# A minibinder for a bacterial RNA polymerase alpha C-terminal domain protein

The starting design is a 92-residue minibinder that sets several strands and loops against its target, a bacterial RNA polymerase alpha subunit C-terminal domain-containing protein. All structures and binding effects described here are computed, and none has been measured.

Target sequence: MLVRLNIDEKGIDLKMEHQGLQNSDLPAELSEPARRALLGAGYRHLGQLTKVRSAEIKRLHGVGPKTITQLRHALSQLGLSFADEAS

Starting design: SPSYDIYILAIKKQAKKLEKLFKKNGIPYEVVDNFPKHFGSAKKSKTFRIPQKNMKKLAKLLKKEGIKYHVYAEPDPEKGGEILIVLIMPNN

Backbone model:
């Protein structure tokens, strides 16, 4: 789950009271079918994609080549990649 | 109530900046390789481990420096409890 840290006197507060914050760091430009497919398969955070192959993600209904390109781009901006592209 | 370590991942250029900031601000850290294990490539990025007690200082520092990030929690498969993963966004 993607959360914005809510820092208080205790120094740690991960409550979901984020004012309108997203529950994931998936790219905002994803189509709704692609977003639903990823979330439904349990992929809420870009870091989770680093342990799967792009072909595995592409098999999801609603995920096409454009979605894979969008995800790859977002991953690369963080220095990350799909498992099969880490060379 | 669970305790956790904080894992910060940043591309190398930002990691060098972060390391200097950690030292200047007294934030203890370790450089770790391929952790959490499920990150794809460490060649283009660096990961730091920071004890939980430094979360407030870390968050204030990142905000002060204008460093954007995303954070999420995952179960720690080795110790139980959770870890926090902080993905440092690249500067524009």
């Amino acid at each position: 789950m993607l959360v914005r840290l809510n820092i208080d006197e205790k120094g740690i507060d991960l409550k979901m009271e984020h004012q309108g914050l997203q529950n994931s760091d998936l790219p905002a430009e994803l189509s709704e079918p692609a977003r639903r497919a990823l979330l439904g398969a349990g992929y809420r955070h870009l870091g989770q994609l680093t342990k799967v192959r792009s072909a595995e993600i592409k098999r999801l209904h609603g995920v096409g080549p454009k979605t894979i390109t969008q995800l790859r781009h977002a991953l690369s901006q963080l220095g990350l990649s799909f498992a099969d592209e880490a060379s | 109530s669970p305790s956790y370590d904080i894992y910060i991942l940043a591309i190398k250029k930002q990691a060098k900046k972060l390391e200097k900031l950690f030292k200047k601000n007294g934030i203890p850290y370790e450089v770790v390789d391929n952790f959490p294990k499920h990150f794809g490539s460490a060649k283009k990025s660096k990961t730091f481990r920071i004890p939980q007690k430094n979360m407030k200082k870390l968050a204030k520092l990142l905000k002060k420096e204008g460093i954007k990030y995303h954070v999420y929690a995952e179960p720690d498969p080795e110790k139980g409890g959770e870890i926090l993963i902080v993905l440092i966004m690249p500067n524009n």

On the binder's first strand, Leu9 and Ile11 rest against target Leu80 and Leu78, respectively. On its fourth, His70 meets target Asp25 and Tyr72 meets target His45. In the binder's loops, Met89 lies against target Leu78 and Pro90 against target Gln77, while the Gly40 backbone hydrogen-bonds to target Thr50. Each round makes substitutions in the template, the best binder so far.

## The fourth strand and its surroundings

Round 1 combines I11R, M55I and Y72G and gives a poorer predicted binder. In the template, Ile11 covers target Leu78, Tyr72 covers target His45, and Met55 grazes target Ile7 and Ile12. The variant cannot be placed reliably. Putting a charge beside a leucine and removing an aromatic ring are both plausible costs.

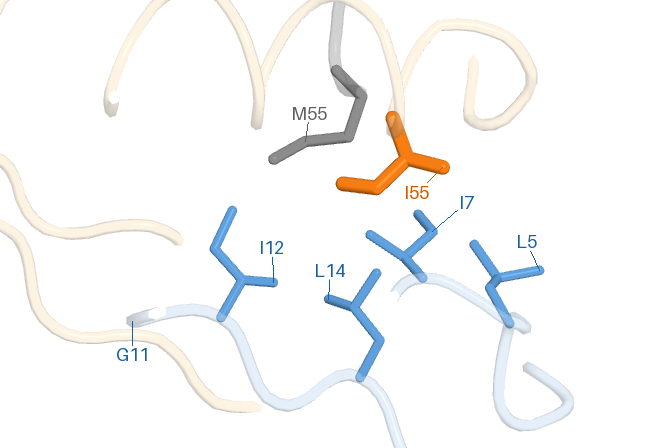
M55I near target Ile7 and Ile12, with the old side chain gray, the new one orange and target residues blue. Here and below, any dashes link polar atoms that lie close in one sampled model; a bond that most other predictions lack is treated as absent in the text.

Round 2 makes V71A and M89K, which are expected to help greatly and enter the template. Val71 has no consistent partner, whereas Ala71 lightly meets target Leu14 and Gly20. Lys89 keeps only a trace of methionine's contact with target Leu78. The binder shifts, loosening its Ile11 from that leucine, while its His70 gains packing with target Ser24 and a hydrogen bond to target His45, and its Tyr72 reaches target Gly47. Better seating of the fourth strand may explain the gain, though neither substitution is isolated.

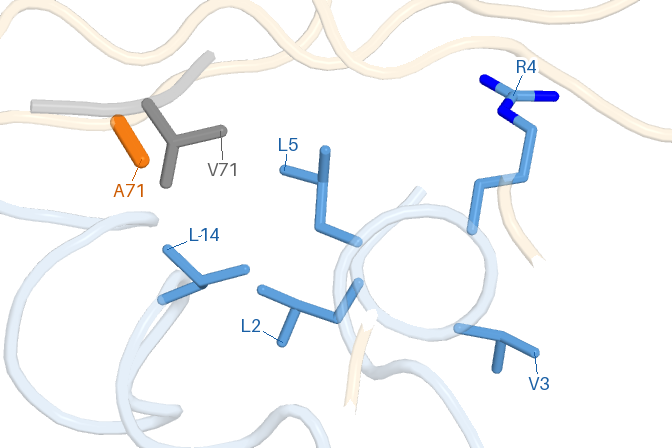
V71A with target Val3, Leu5 and Leu14.

Round 3 introduces S41M, Q52I, H70Y and E74Q, and the predicted effect is strongly negative. Binder Ser41 and Gln52 are marginal contacts, but His70 hydrogen-bonds to target His45 and Glu74 forms a salt bridge with target Lys51. No dependable arrangement emerges for the variant, perhaps because tyrosine cannot reproduce histidine's geometry and glutamine lacks the charge.

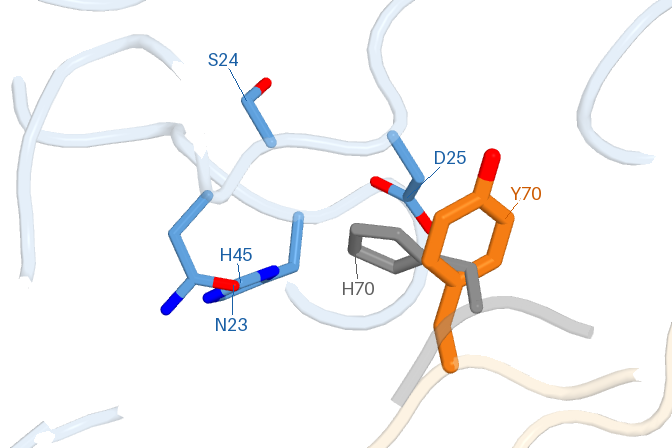
H70Y with target Ser24, Asp25 and His45.

In round 4, K43G, E74V and E82H produce a much poorer predicted binder, whose position is uncertain. Valine cannot maintain the salt bridge to target Lys51, and E82H removes an acid lying against target Arg4. Binder Lys43 bonds to target Gly79 backbone to backbone; glycine could do likewise, but may make the loop too mobile.

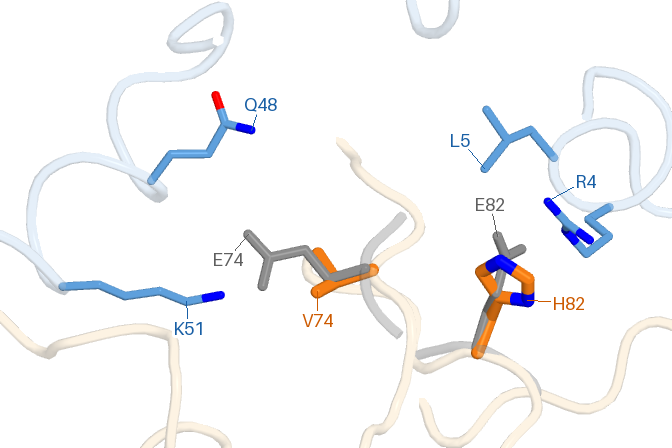
E74V and E82H, overlaid on the template's pose, with target Arg4 and Lys51.

## Around the target's C-terminal loop

Round 5 tries S41K and Q52K, with an essentially neutral predicted effect, and the template stands. Like serine, Lys41 only skims target Leu80, Ser81 and Ala86, adding faint contacts nearby. Lys52 gives up glutamine's glancing contact with target Ile7. Such peripheral positions probably leave lysine room to remain in water.

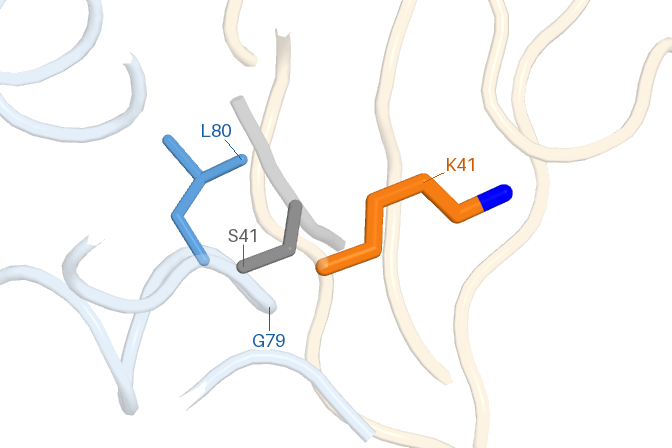
S41K near target Gly79 and Leu80, with the template overlaid on the variant's pose.

The substitutions of round 6, L9Y, F39L and K63L, are expected to hurt considerably. Beforehand, binder Leu9 brushes target Leu80, Phe39 brushes target Gly47, Thr50 and Lys51, and binder Lys63 has no regular partner. Afterward, the complex is poorly defined. Tyrosine might crowd the leucine, but these light contacts hardly explain so large a loss.

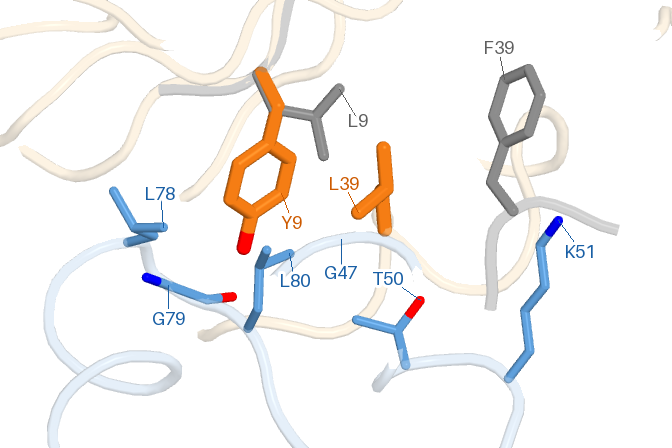
F39L and L9Y, overlaid on the template's pose, with target Thr50, Lys51 and Leu80.

Round 7 brings I11T, S45V and K60R, giving a better predicted binder that becomes the template. Thr11 retains light contact with target Gln77, Leu78 and Gly79, and binder Val45 sits against that glycine as serine does. Arg60, unlike lysine, just reaches target Glu9. The pose adjusts, bringing binder Lys44 against target Gly79 and binder Met55 against target Ile12. Valine favors strands and may steady the third, although the credit cannot be divided.

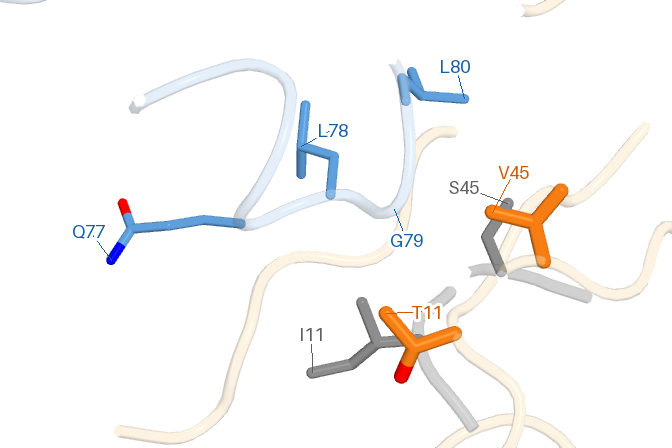
S45V and I11T with target Gln77, Leu78 and Gly79.

## The fourth and fifth strands and the Gly40 loop

For round 8, with G40N, Y69T, E82D and L87R, the predicted effect is sharply negative. The template's Leu87 lies against target Leu80, a nonpolar setting ill suited to arginine. Binder Gly40 grazes target Thr50 and Ala86, binder Tyr69 grazes target Asp8 and Gly11, and E82D preserves an acid at a position near target Glu17. With no trustworthy pose for the variant, arginine is only a suspect.

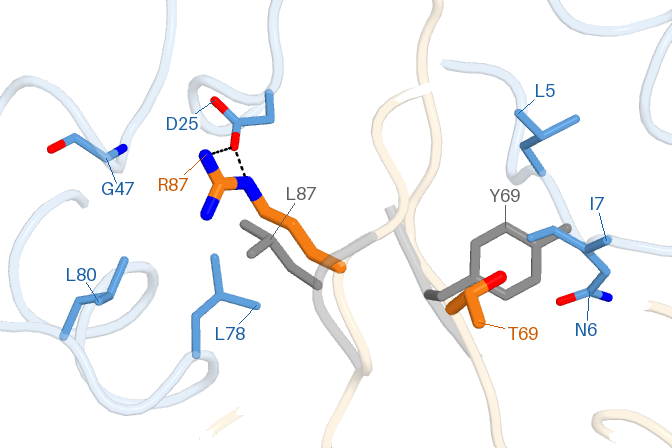
L87R and Y69T with target Ile7, Leu78 and Leu80.

Round 9 pairs R60S with Y72I and yields a far poorer predicted binder, with no clear placement. Arg60 has only a slight contact with target Glu9 to lose, whereas Tyr72 lies across target His45 and Gly47. Branched isoleucine is probably a poor replacement for that flat ring.

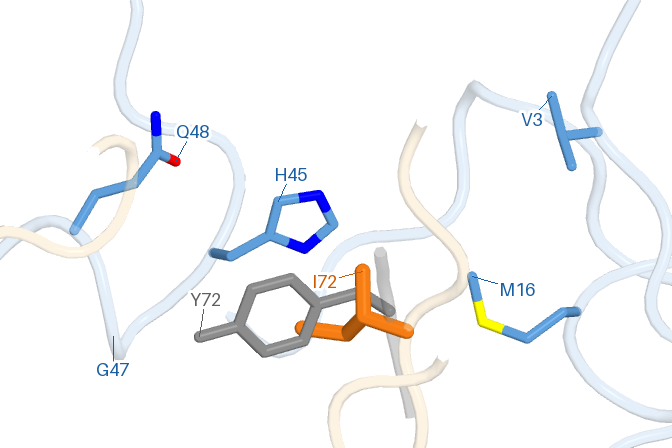
Y72I with target His45, Gly47 and Gln48.

In round 10, M55L, A73E, L87Y and I88H are expected to hurt badly. Binder Ala73 sits against target Glu17, so glutamate invites repulsion, and Tyr87 may be too bulky beside target Leu80. The set also alters Met55, which meets target Ile12 and Leu14, and binder Ile88, at the edge of target Leu78. The new contacts cannot be established.

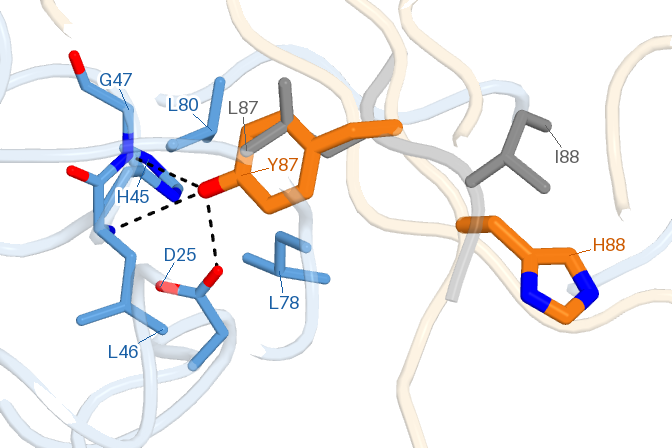
L87Y and I88H with target Leu78 and Leu80.

Round 11 makes H38K and L84F, and the result is a much poorer predicted binder. Binder His38 rests against target Lys51, while Leu84 scarcely reaches target Glu17. The variant's pose is uncertain, but repulsion between two lysines is a reasonable explanation.

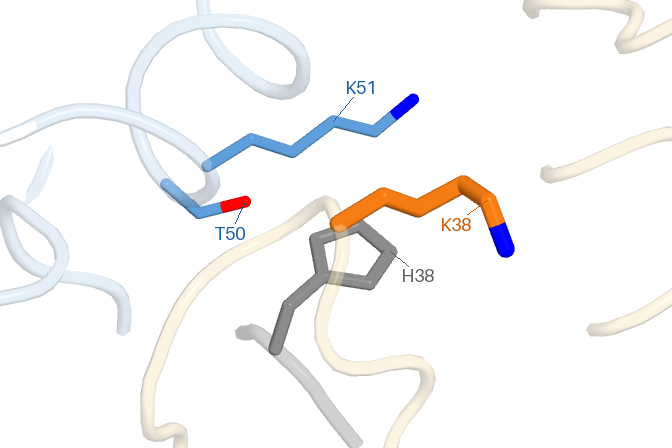
H38K, overlaid on the template's pose, with target Thr50 and Lys51.

Round 12 combines G40K and Y72I, with a large negative predicted effect and no reliable complex. The ring covering target His45 and Gly47 is again removed, strengthening the case for tyrosine. However, lysine may also fit badly where glycine approaches target Thr50 and Ala86.

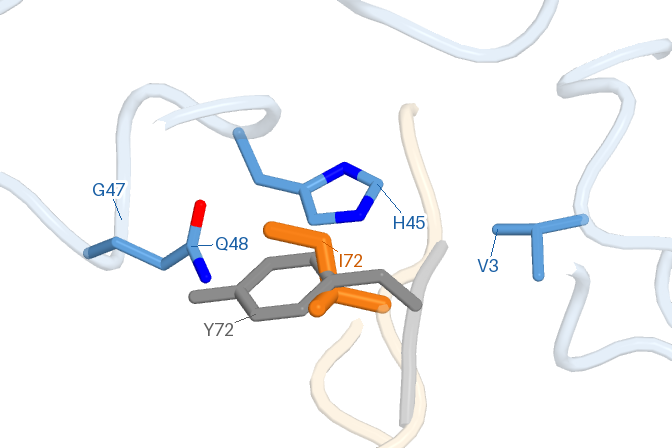
Y72I, overlaid on the template's pose, with target His45 and Gly47.

K68R and E82V, in round 13, are expected to hurt substantially. Binder Lys68 has no lasting contact, and Glu82 lies near the like charge of target Glu17. Removing that repulsion looks attractive, yet the variant cannot be positioned with confidence. The contacts do not explain this result.

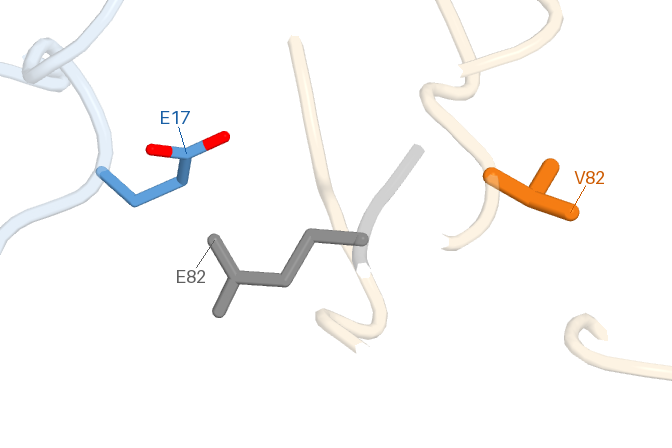
E82V, overlaid on the template's pose, with target Glu17.

Round 14 introduces S3N, F39P, T47I and Y69W; the predicted effect is positive, and all are carried forward. Binder positions 3 and 47 lack persistent contacts before and after. Trp69 turns tyrosine's light touch on target Asp8 into packing. Pro39 settles against target Ala83, whereas phenylalanine skims target Gly47 and Thr50. As the binder shifts, its Met55 loses packing with target Ile12, but its Gly40 gains hydrogen bonds to the backbones of target Thr50 and Ser81. Proline restricts the chain and may shape the loop for this pairing, though the broader tryptophan ring could also contribute.

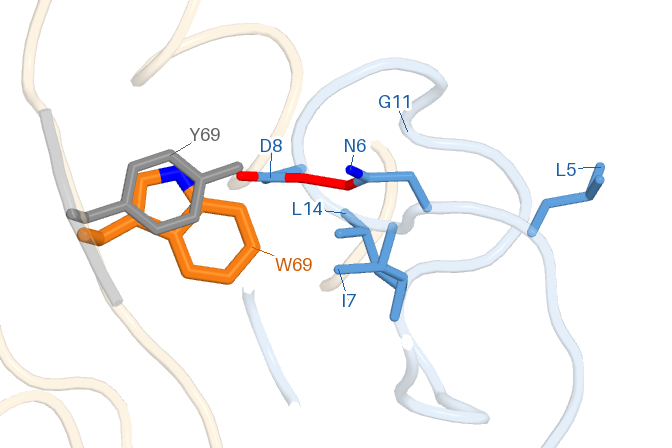
Y69W with target Asp8, Gly11 and Leu14.

Round 15 tests H70Y, Y72I and E82N, giving a poorer predicted binder in a different pose. Tyr70 hydrogen-bonds to target Asp25 instead of His45 and trades target Ser24 for Leu78. Ile72 meets target Ser24 and Asp25 instead of His45 and Gly47, while binder position 82 exchanges a faint contact with target Met1 for one with Leu5. The new partners apparently do not compensate for leaving target His45.

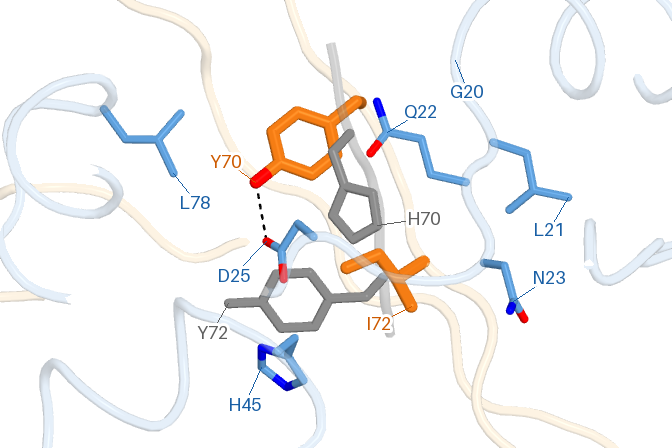
H70Y and Y72I with target Gln22, Asp25, His45 and Leu78.

In round 16, K56L and L87V are expected to hurt. Binder Lys56 lies against target Ile12, presumably through its long hydrocarbon stem, whereas Leu56 finds no stable partner. The pose shifts, and Val87 meets target Leu78 in place of Leu80. Both replacements are shorter, suggesting that reach matters at one or both sites.

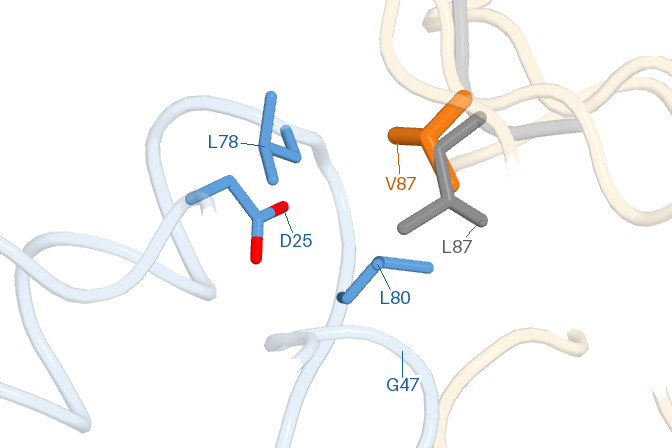
L87V with target Leu78 and Leu80.

## The interface as a whole

The best design is the template from round 14, a far better predicted binder than the start. It carries S3N, I11T, F39P, S45V, T47I, K60R, Y69W, V71A and M89K.

Its sequence: SPNYDIYILATKKQAKKLEKLFKKNGIPYEVVDNFPKHPGSAKKVKIFRIPQKNMKKLARLLKKEGIKWHAYAEPDPEKGGEILIVLIKPNN

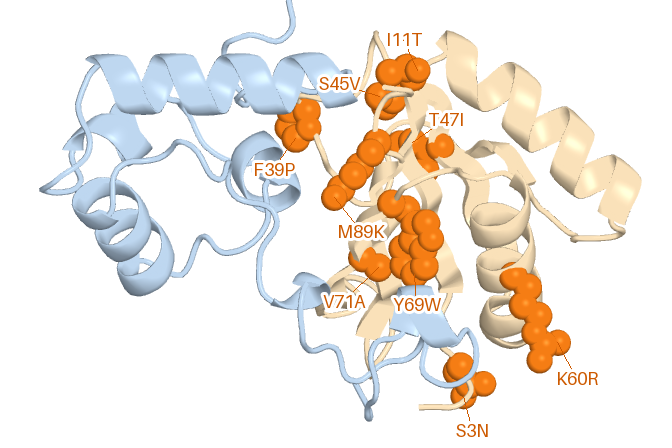
The whole complex, with the target pale blue, the binder pale orange and side chains that differ from the start as orange spheres.

The predictions favor a fourth strand presenting rings and an acid: Trp69 against target Asp8, His70 hydrogen-bonded to target His45, Tyr72 over target His45 and Gly47, and Glu74 paired with target Lys51. They also favor a binder loop with His38 beside that lysine, Pro39 against target Ala83 and Gly40 pairing with the target's backbone. Further packing comes from binder Lys44 and Val45 at target Gly79, the long Lys56 at target Ile12, the nonpolar Leu87 at target Leu80 and Pro90 at target Gln77.

Because substitutions always come in groups, individual preferences remain inferences. Within that limit, the predictions argue against a positive charge at binder position 38, a side chain at 40, tyrosine at 70, loss of the ring at 72 or the acid at 74, and replacement of Glu82 or Leu87.